The site on this SHOCT domain-containing protein from Nesterenkonia cremea is a largely helical surface where lysines, arginines and acidic residues lie among alanines, methionines and isoleucines. A binder must cover the nonpolar patches without leaving nearby charges stripped of water and unpaired.

Target sequence: MLGGKKGLRDMSRGFEDISKAKADMKIARAKTPEEALGLMEAQRDRHLELAAKHQSKARGIFTGPAELRAAKASEANANQYQRKIDKLTKKNPHLQKDAVQPVDQQVEPSVAQKLEDLKRLYDQGIVSAEEYEQKRVQLLEQL

Starting binder, a 63-residue minibinder with two helices: SSRSRALSDAELERRLEELFEEFLRQLAAAPGRSDEARDEVVQQFSNAVDEVMLDNLLGDEAA

Structure prediction before any mutation:
Amino acid sequence: MLGGKKGLRDMSRGFEDISKAKADMKIARAKTPEEALGLMEAQRDRHLELAAKHQSKARGIFTGPAELRAAKASEANANQYQRKIDKLTKKNPHLQKDAVQPVDQQVEPSVAQKLEDLKRLYDQGIVSAEEYEQKRVQLLEQL
Amino acid sequence: SSRSRALSDAELERRLEELFEEFLRQLAAAPGRSDEARDEVVQQFSNAVDEVMLDNLLGDEAA
């Protein structure tokens, strides 16, 4: 029993899994730790963007559960790249010189990134609870 | 002309090819498996490739 929607989804998953595997091998071919770090950061950011896109599409009644699962998978991939970044920078302390700061020079940080940064400021006591709630509501209105 | 000479290009490619062939075998066995099981195959491959990267770039520390 080949074909059907489940068969197409399994094949599409297979292509995406192979695409990620090839991206991971490209990272392994890096000639320097700096090149590997840059490629890992690009893949982390790409998967965060995919997660946000899937979350946005999860509002659909018929496609929502599948989009939510795809969002979780993209977040897990981004978390894996973050763990690789952390491991590489731990073994190469010189790389941490620039990397610890919150926002890379992306075209535009997502609302999700801004919310994460805001939470960190609140947890560190830099922003009051009232400021945190006001900013959080403002950022959520942009979704 | 790499700064790190822990692995030759040929040895790097040989290791990556071995891992990719095993990945493809595990992925081909995945039809009918849960999404979580498929994700695990992908994550295991990604982690194994990361270890090859560390051996190539860092050598002494990766061993």

All structures and binding changes here come from computational evaluation of modelled interfaces, and none is measured. Each design mutates the baseline, the best binder so far, and is compared with it.

## Design 1: D50E

Binder D50, on helix 2, rests against target K84. Lengthening it to glutamate leaves predicted binding about the same, so the mutation is not kept. E50 adds a salt bridge to target K87, but binder S46 loses hydrogen bonds to target Q80 and K84, which may cancel the gain.

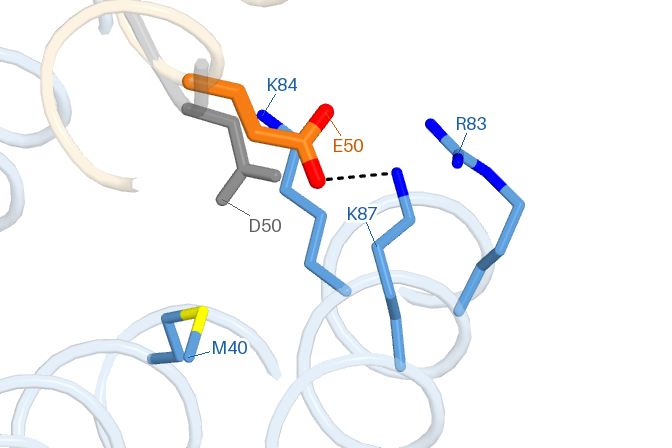
D50E near target M40, K84 and K87, with the old side chain gray, the new one orange and target residues blue. Throughout, dashed lines are the polar contacts of just the one model drawn; the text counts only contacts that most of the models share.

## Design 2: L12I, F23K, D35A

Binder L12 touches target R29, F23 covers target D17, I18 and A21, and D35 pairs with target R13 and R69. The triple mutant is predicted to bind far worse and is dropped. No reliable pose emerges. Putting a charge on a nonpolar patch and removing salt bridges are both plausible costs, but they cannot be separated.

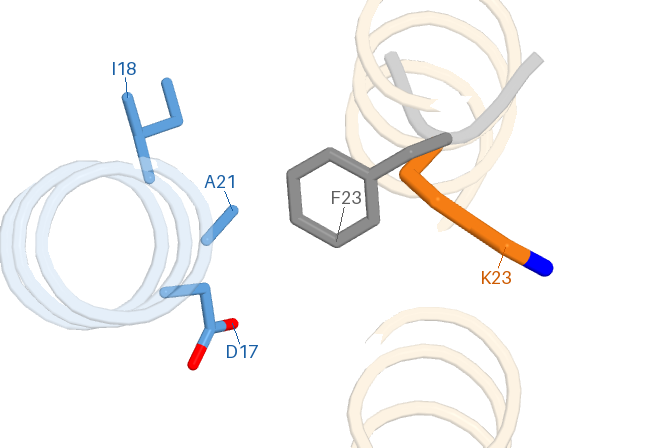
F23K, placed on the baseline pose, beside target D17, I18 and A21.

## Design 3: D60I

Binder D60, near the end of helix 2, has no persistent target contact. With isoleucine there, predicted binding is essentially unchanged, and the baseline stands. I60 also finds no steady partner, which probably explains the indifference.

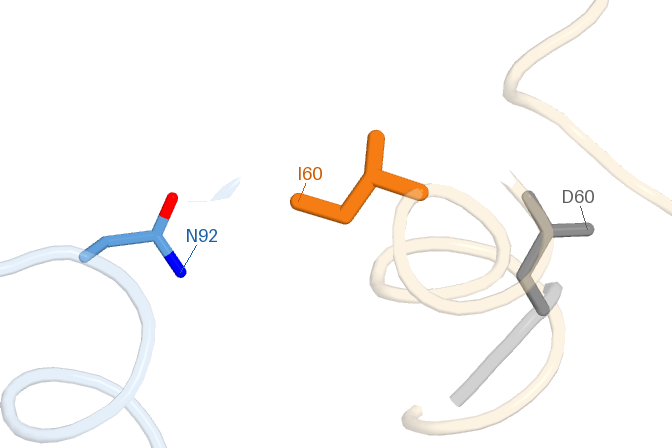
D60I near target N92.

## Design 4: L16M, Q43E, M53F

Binder L16 lies against target M25, A28 and R29, Q43 grazes target Q80, and M53 meets target A28 and M40. Together the mutations are predicted to destabilize the complex, and none is retained. F53 reaches additional target residues, I27 and A36, but E43 has no stable contact, and both M16 and binder L12 lose target R29. Wider packing on helix 2 may not repay the losses on helix 1.

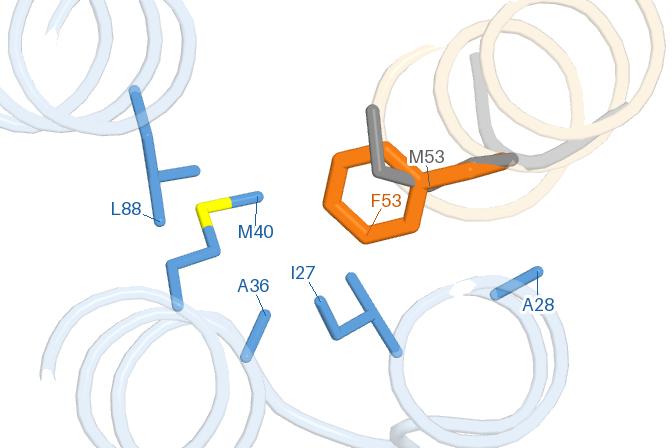
M53F among target I27, A28, A36 and M40.

## Design 5: L54E

Binder L54 packs against target K87. Glutamate is predicted to bind about as well and is not adopted. E54 forms a salt bridge with the same lysine, while binder S46 loses a backbone hydrogen bond with target K84. Lysine offers both a hydrocarbon stem and a charged tip, so one kind of contact may simply replace the other.

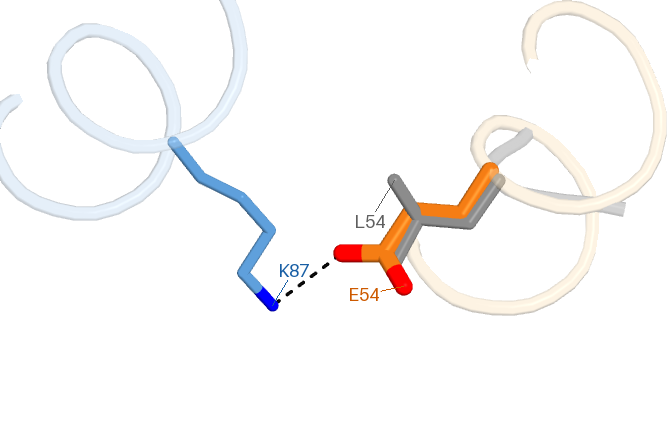
L54E beside target K87.

## Design 6: E13W, L27F

On helix 1, binder E13 forms a salt bridge with target R29, and L27 touches target D17 and I18. This design is predicted to bind worse and is set aside. W13 lies against target M25 and R29 but cannot pair charges, and F27 exchanges I18 for target G14. Binder L16 and F23 also lose contacts, suggesting that the larger rings disturb their neighbors.

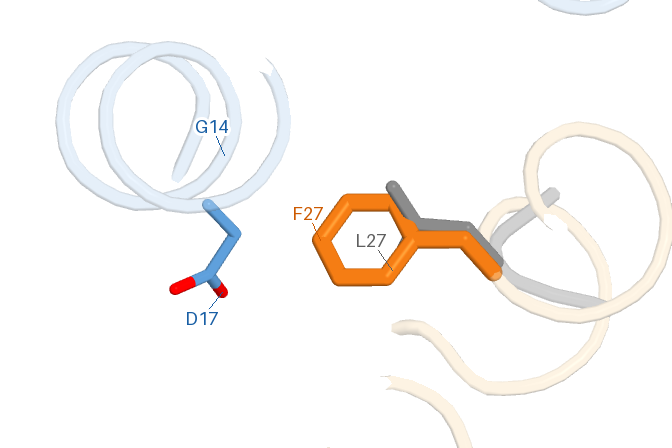
L27F beside target G14 and D17.

## Design 7: E13W, F20H, R38W

Binder E13 pairs with target R29, F20 covers target A21 and M25, and R38 pairs with target D17 while lying near the like-charged target R13. The combination is predicted to destabilize the complex severely and is discarded. The model finds no dependable pose. Removing two salt bridges and making a central ring more polar could each contribute.

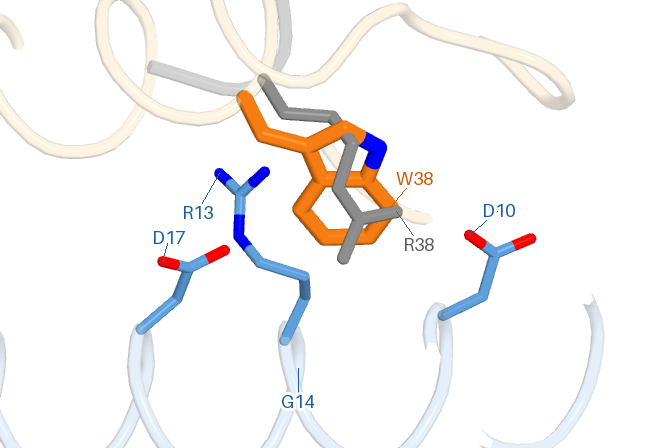
R38W, placed on the baseline pose, near target D10, R13, G14 and D17.

## Design 8: F45E, M53Q

Binder F45 sits on target A21 and M25, and M53 on target A28 and M40. With both replaced, the design is predicted to bind much worse, so the baseline remains. Its pose cannot be assigned with confidence. Polar groups would probably lose water on these nonpolar patches without gaining partners, although the share of each mutation is unknown.

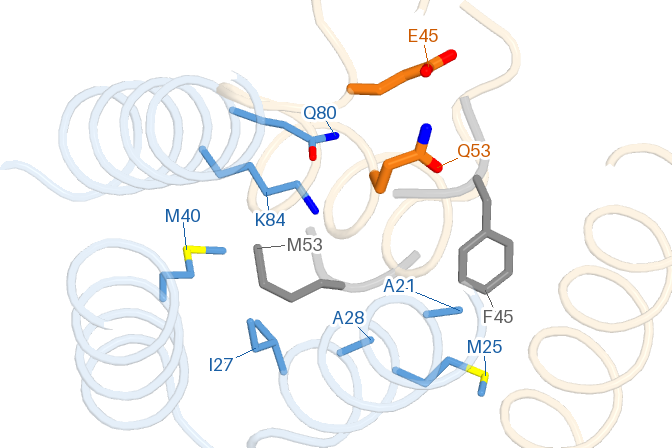
F45E and M53Q, placed on the baseline pose, near target A21, M25, A28 and M40.

## Design 9: Q43R, E51D

Binder Q43 only brushes target Q80, whereas E51 forms a salt bridge with target K87. Predicted stability hardly moves, and neither mutation is kept. R43 packs against target A76 and Q80 and hydrogen-bonds to target N77, but the shorter D51 loses the bridge. The effects may offset each other, or both may be small.

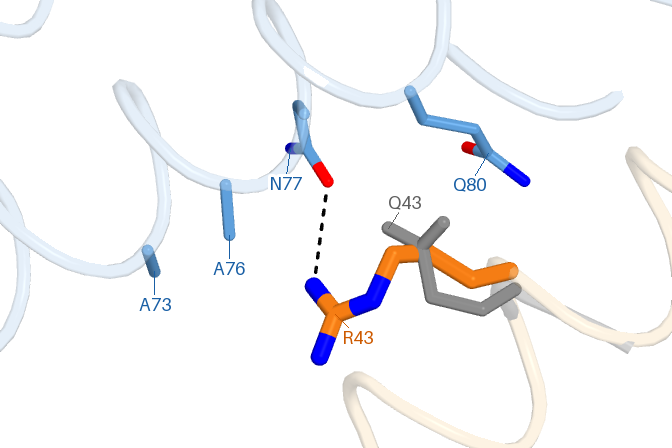
Q43R near target A76, N77 and Q80.

## Design 10: L16I

Binder L16 contacts target M25, A28 and R29. Its isomer isoleucine makes no clear difference to predicted binding, and leucine stays. I16 retains M25 and A28. Both it and binder L12 lose target R29, but binder E17 gains a salt bridge to that arginine, perhaps in compensation.

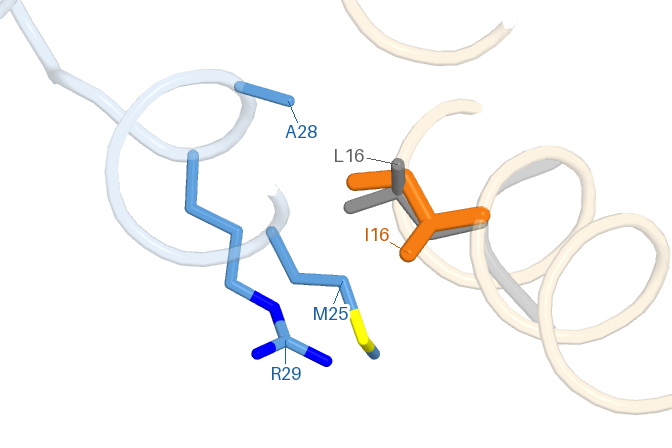
L16I beside target M25, A28 and R29.

## Design 11: M53L, E61Q

Binder M53 touches target A28 and M40, while E61 has no lasting contact. The pair is predicted to neither stabilize nor destabilize the complex appreciably and is not carried forward. L53 meets target I27, A28 and A36, and Q61 remains unengaged. This patch appears to accept another aliphatic side chain of similar size.

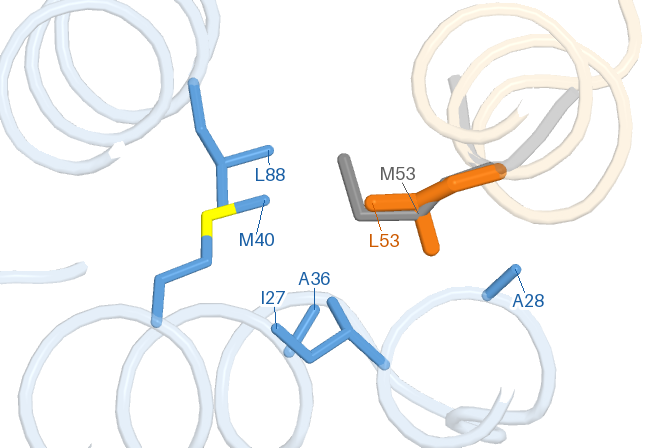
M53L among target I27, A28, A36 and M40.

## Design 12: P31I, D60I

Neither binder P31, at the end of helix 1, nor D60 holds a steady target contact. The double mutant is predicted to bind better and becomes the baseline. I31 packs against target D10 and I126, and I60 against target K91. Binder F20 and L24 also reach target R120, and binder R38 pairs with target D10. Since D60I alone was neutral, the gain probably involves new packing or backbone freedom at position 31, though the mutations may cooperate.

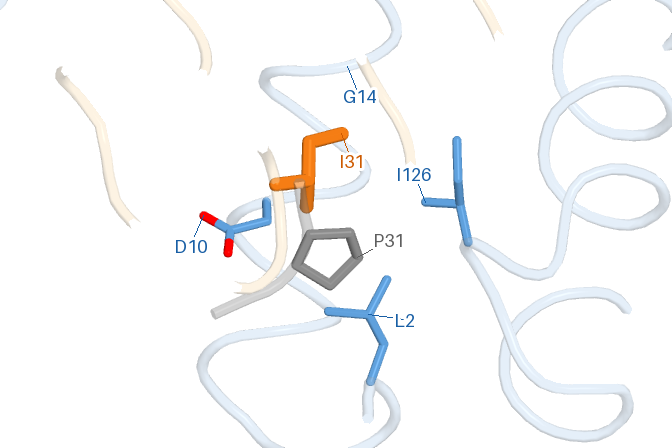
P31I near target D10 and I126.

## Design 13: L58D

In the new baseline, binder L58 makes only glancing contact with target P33, L88, K91 and N92. Aspartate is predicted to stabilize the complex and joins the baseline. D58 forms a salt bridge with target K91, and binder I60 gains contact with target K31. Unlike the swap at position 54, this one gives up little packing, which may be why the charge pair pays.

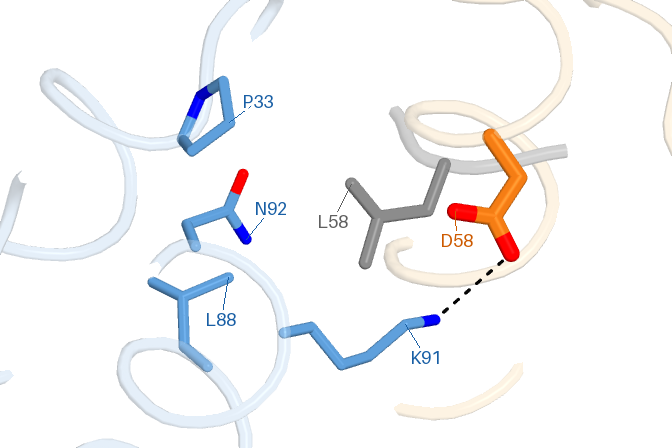
L58D near target P33, L88, K91 and N92.

## Design 14: F45V, V49Q, D58Q

Binder F45 covers target A21 and M25, V49 touches target D24, and D58 pairs with target K91. The design is predicted to bind worse, and all three mutations are dropped. Q49 keeps D24 and hydrogen-bonds to the backbone of target A21, but V45 and Q58 lose steady contact altogether. The hydrogen bond seemingly cannot make up for the missing ring and salt bridge.

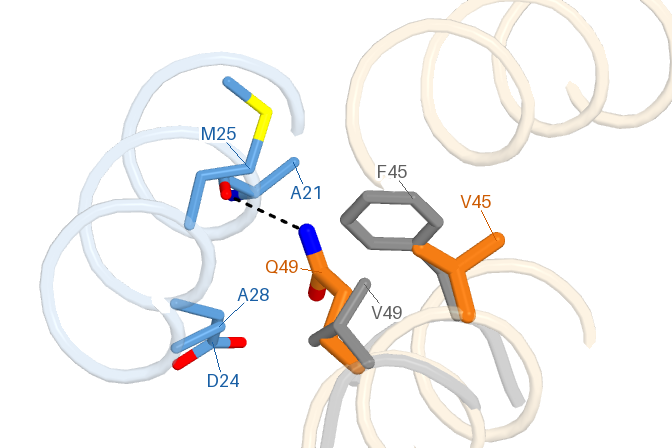
V49Q and F45V near target A21, D24, M25 and A28.

## Design 15: L24P

Binder L24, within helix 1, packs against target I18. Proline is predicted to destabilize the complex greatly and is rejected. The pose shifts, P24 has no stable contact, and binder F20 and F23 lose target A21 and D17, respectively. Proline lacks the amide hydrogen needed for helical hydrogen bonding, so it probably distorts this stretch as well as removing the leucine's packing.

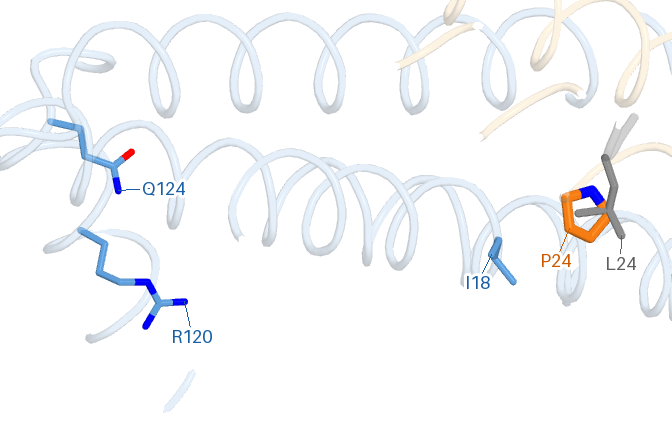
L24P near target I18, R120 and Q124.

## Design 16: R25N, A28P, D50F

Binder R25 has no steady contact, binder A28 skims target Q124, and D50 now both packs against and pairs with target K84. This design is predicted to bind better and replaces the baseline. F50 spreads across target M40, K84 and K87, while N25 and P28 stay off the target. The ring plausibly covers the methionine and lysine stems better than aspartate or glutamate. However, contacts also rearrange around binder I31 and R38, with R38 exchanging target D10 for target E16, so no single mutation can be credited.

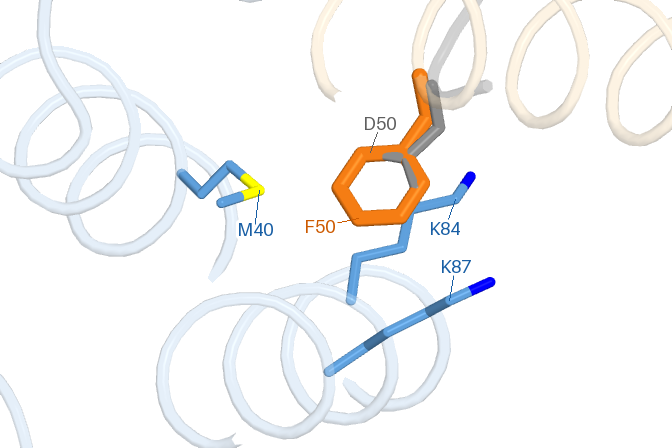
D50F against target M40, K84 and K87.

## The final binder

Design 16 is the best overall and carries R25N, A28P, P31I, D50F, L58D and D60I. It is predicted to bind far better than the starting binder, with a confidently modelled interface.

Final sequence: SSRSRALSDAELERRLEELFEEFLNQLPAAIGRSDEARDEVVQQFSNAVFEVMLDNLDGIEAA

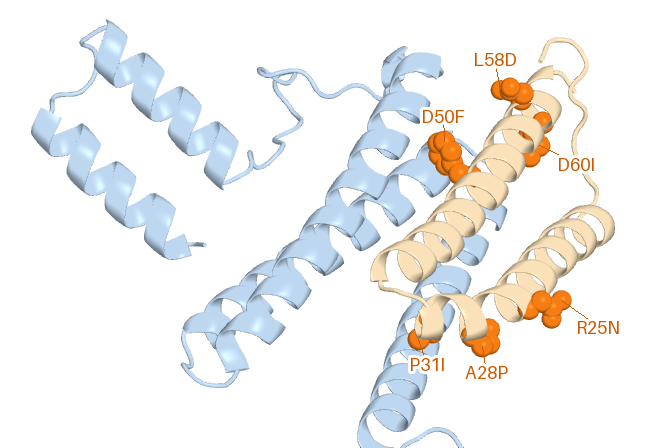
The final complex, with the target pale blue, the binder pale orange and the mutated side chains as orange spheres.

The predictions favor a nonpolar center, with binder F20, F23, L24 and F45 covering target I18, A21 and M25. Binder positions 16 and 53 suit medium-sized hydrophobic side chains near target A28. Further out, the favored designs carry isoleucine at binder position 31 and phenylalanine at 50, both introduced alongside other mutations.

Around this center, the modelled interface pairs binder E13, D35, E51 and D58 with target R29, R13, K87 and K91, respectively, and binder R38 with target E16 and D17. Only the gain at position 58 is isolated by a single mutation, and new salt bridges at 50 and 54 bring no predicted benefit.

The clearest thing to avoid is proline at binder position 24, although the final binder accommodates one at 28, nearer the helix end. With less certainty, because the mutations came in groups, the predictions also disfavor polar or small replacements for the central phenylalanines, and bulky rings in place of the charged residues at binder positions 13 and 38.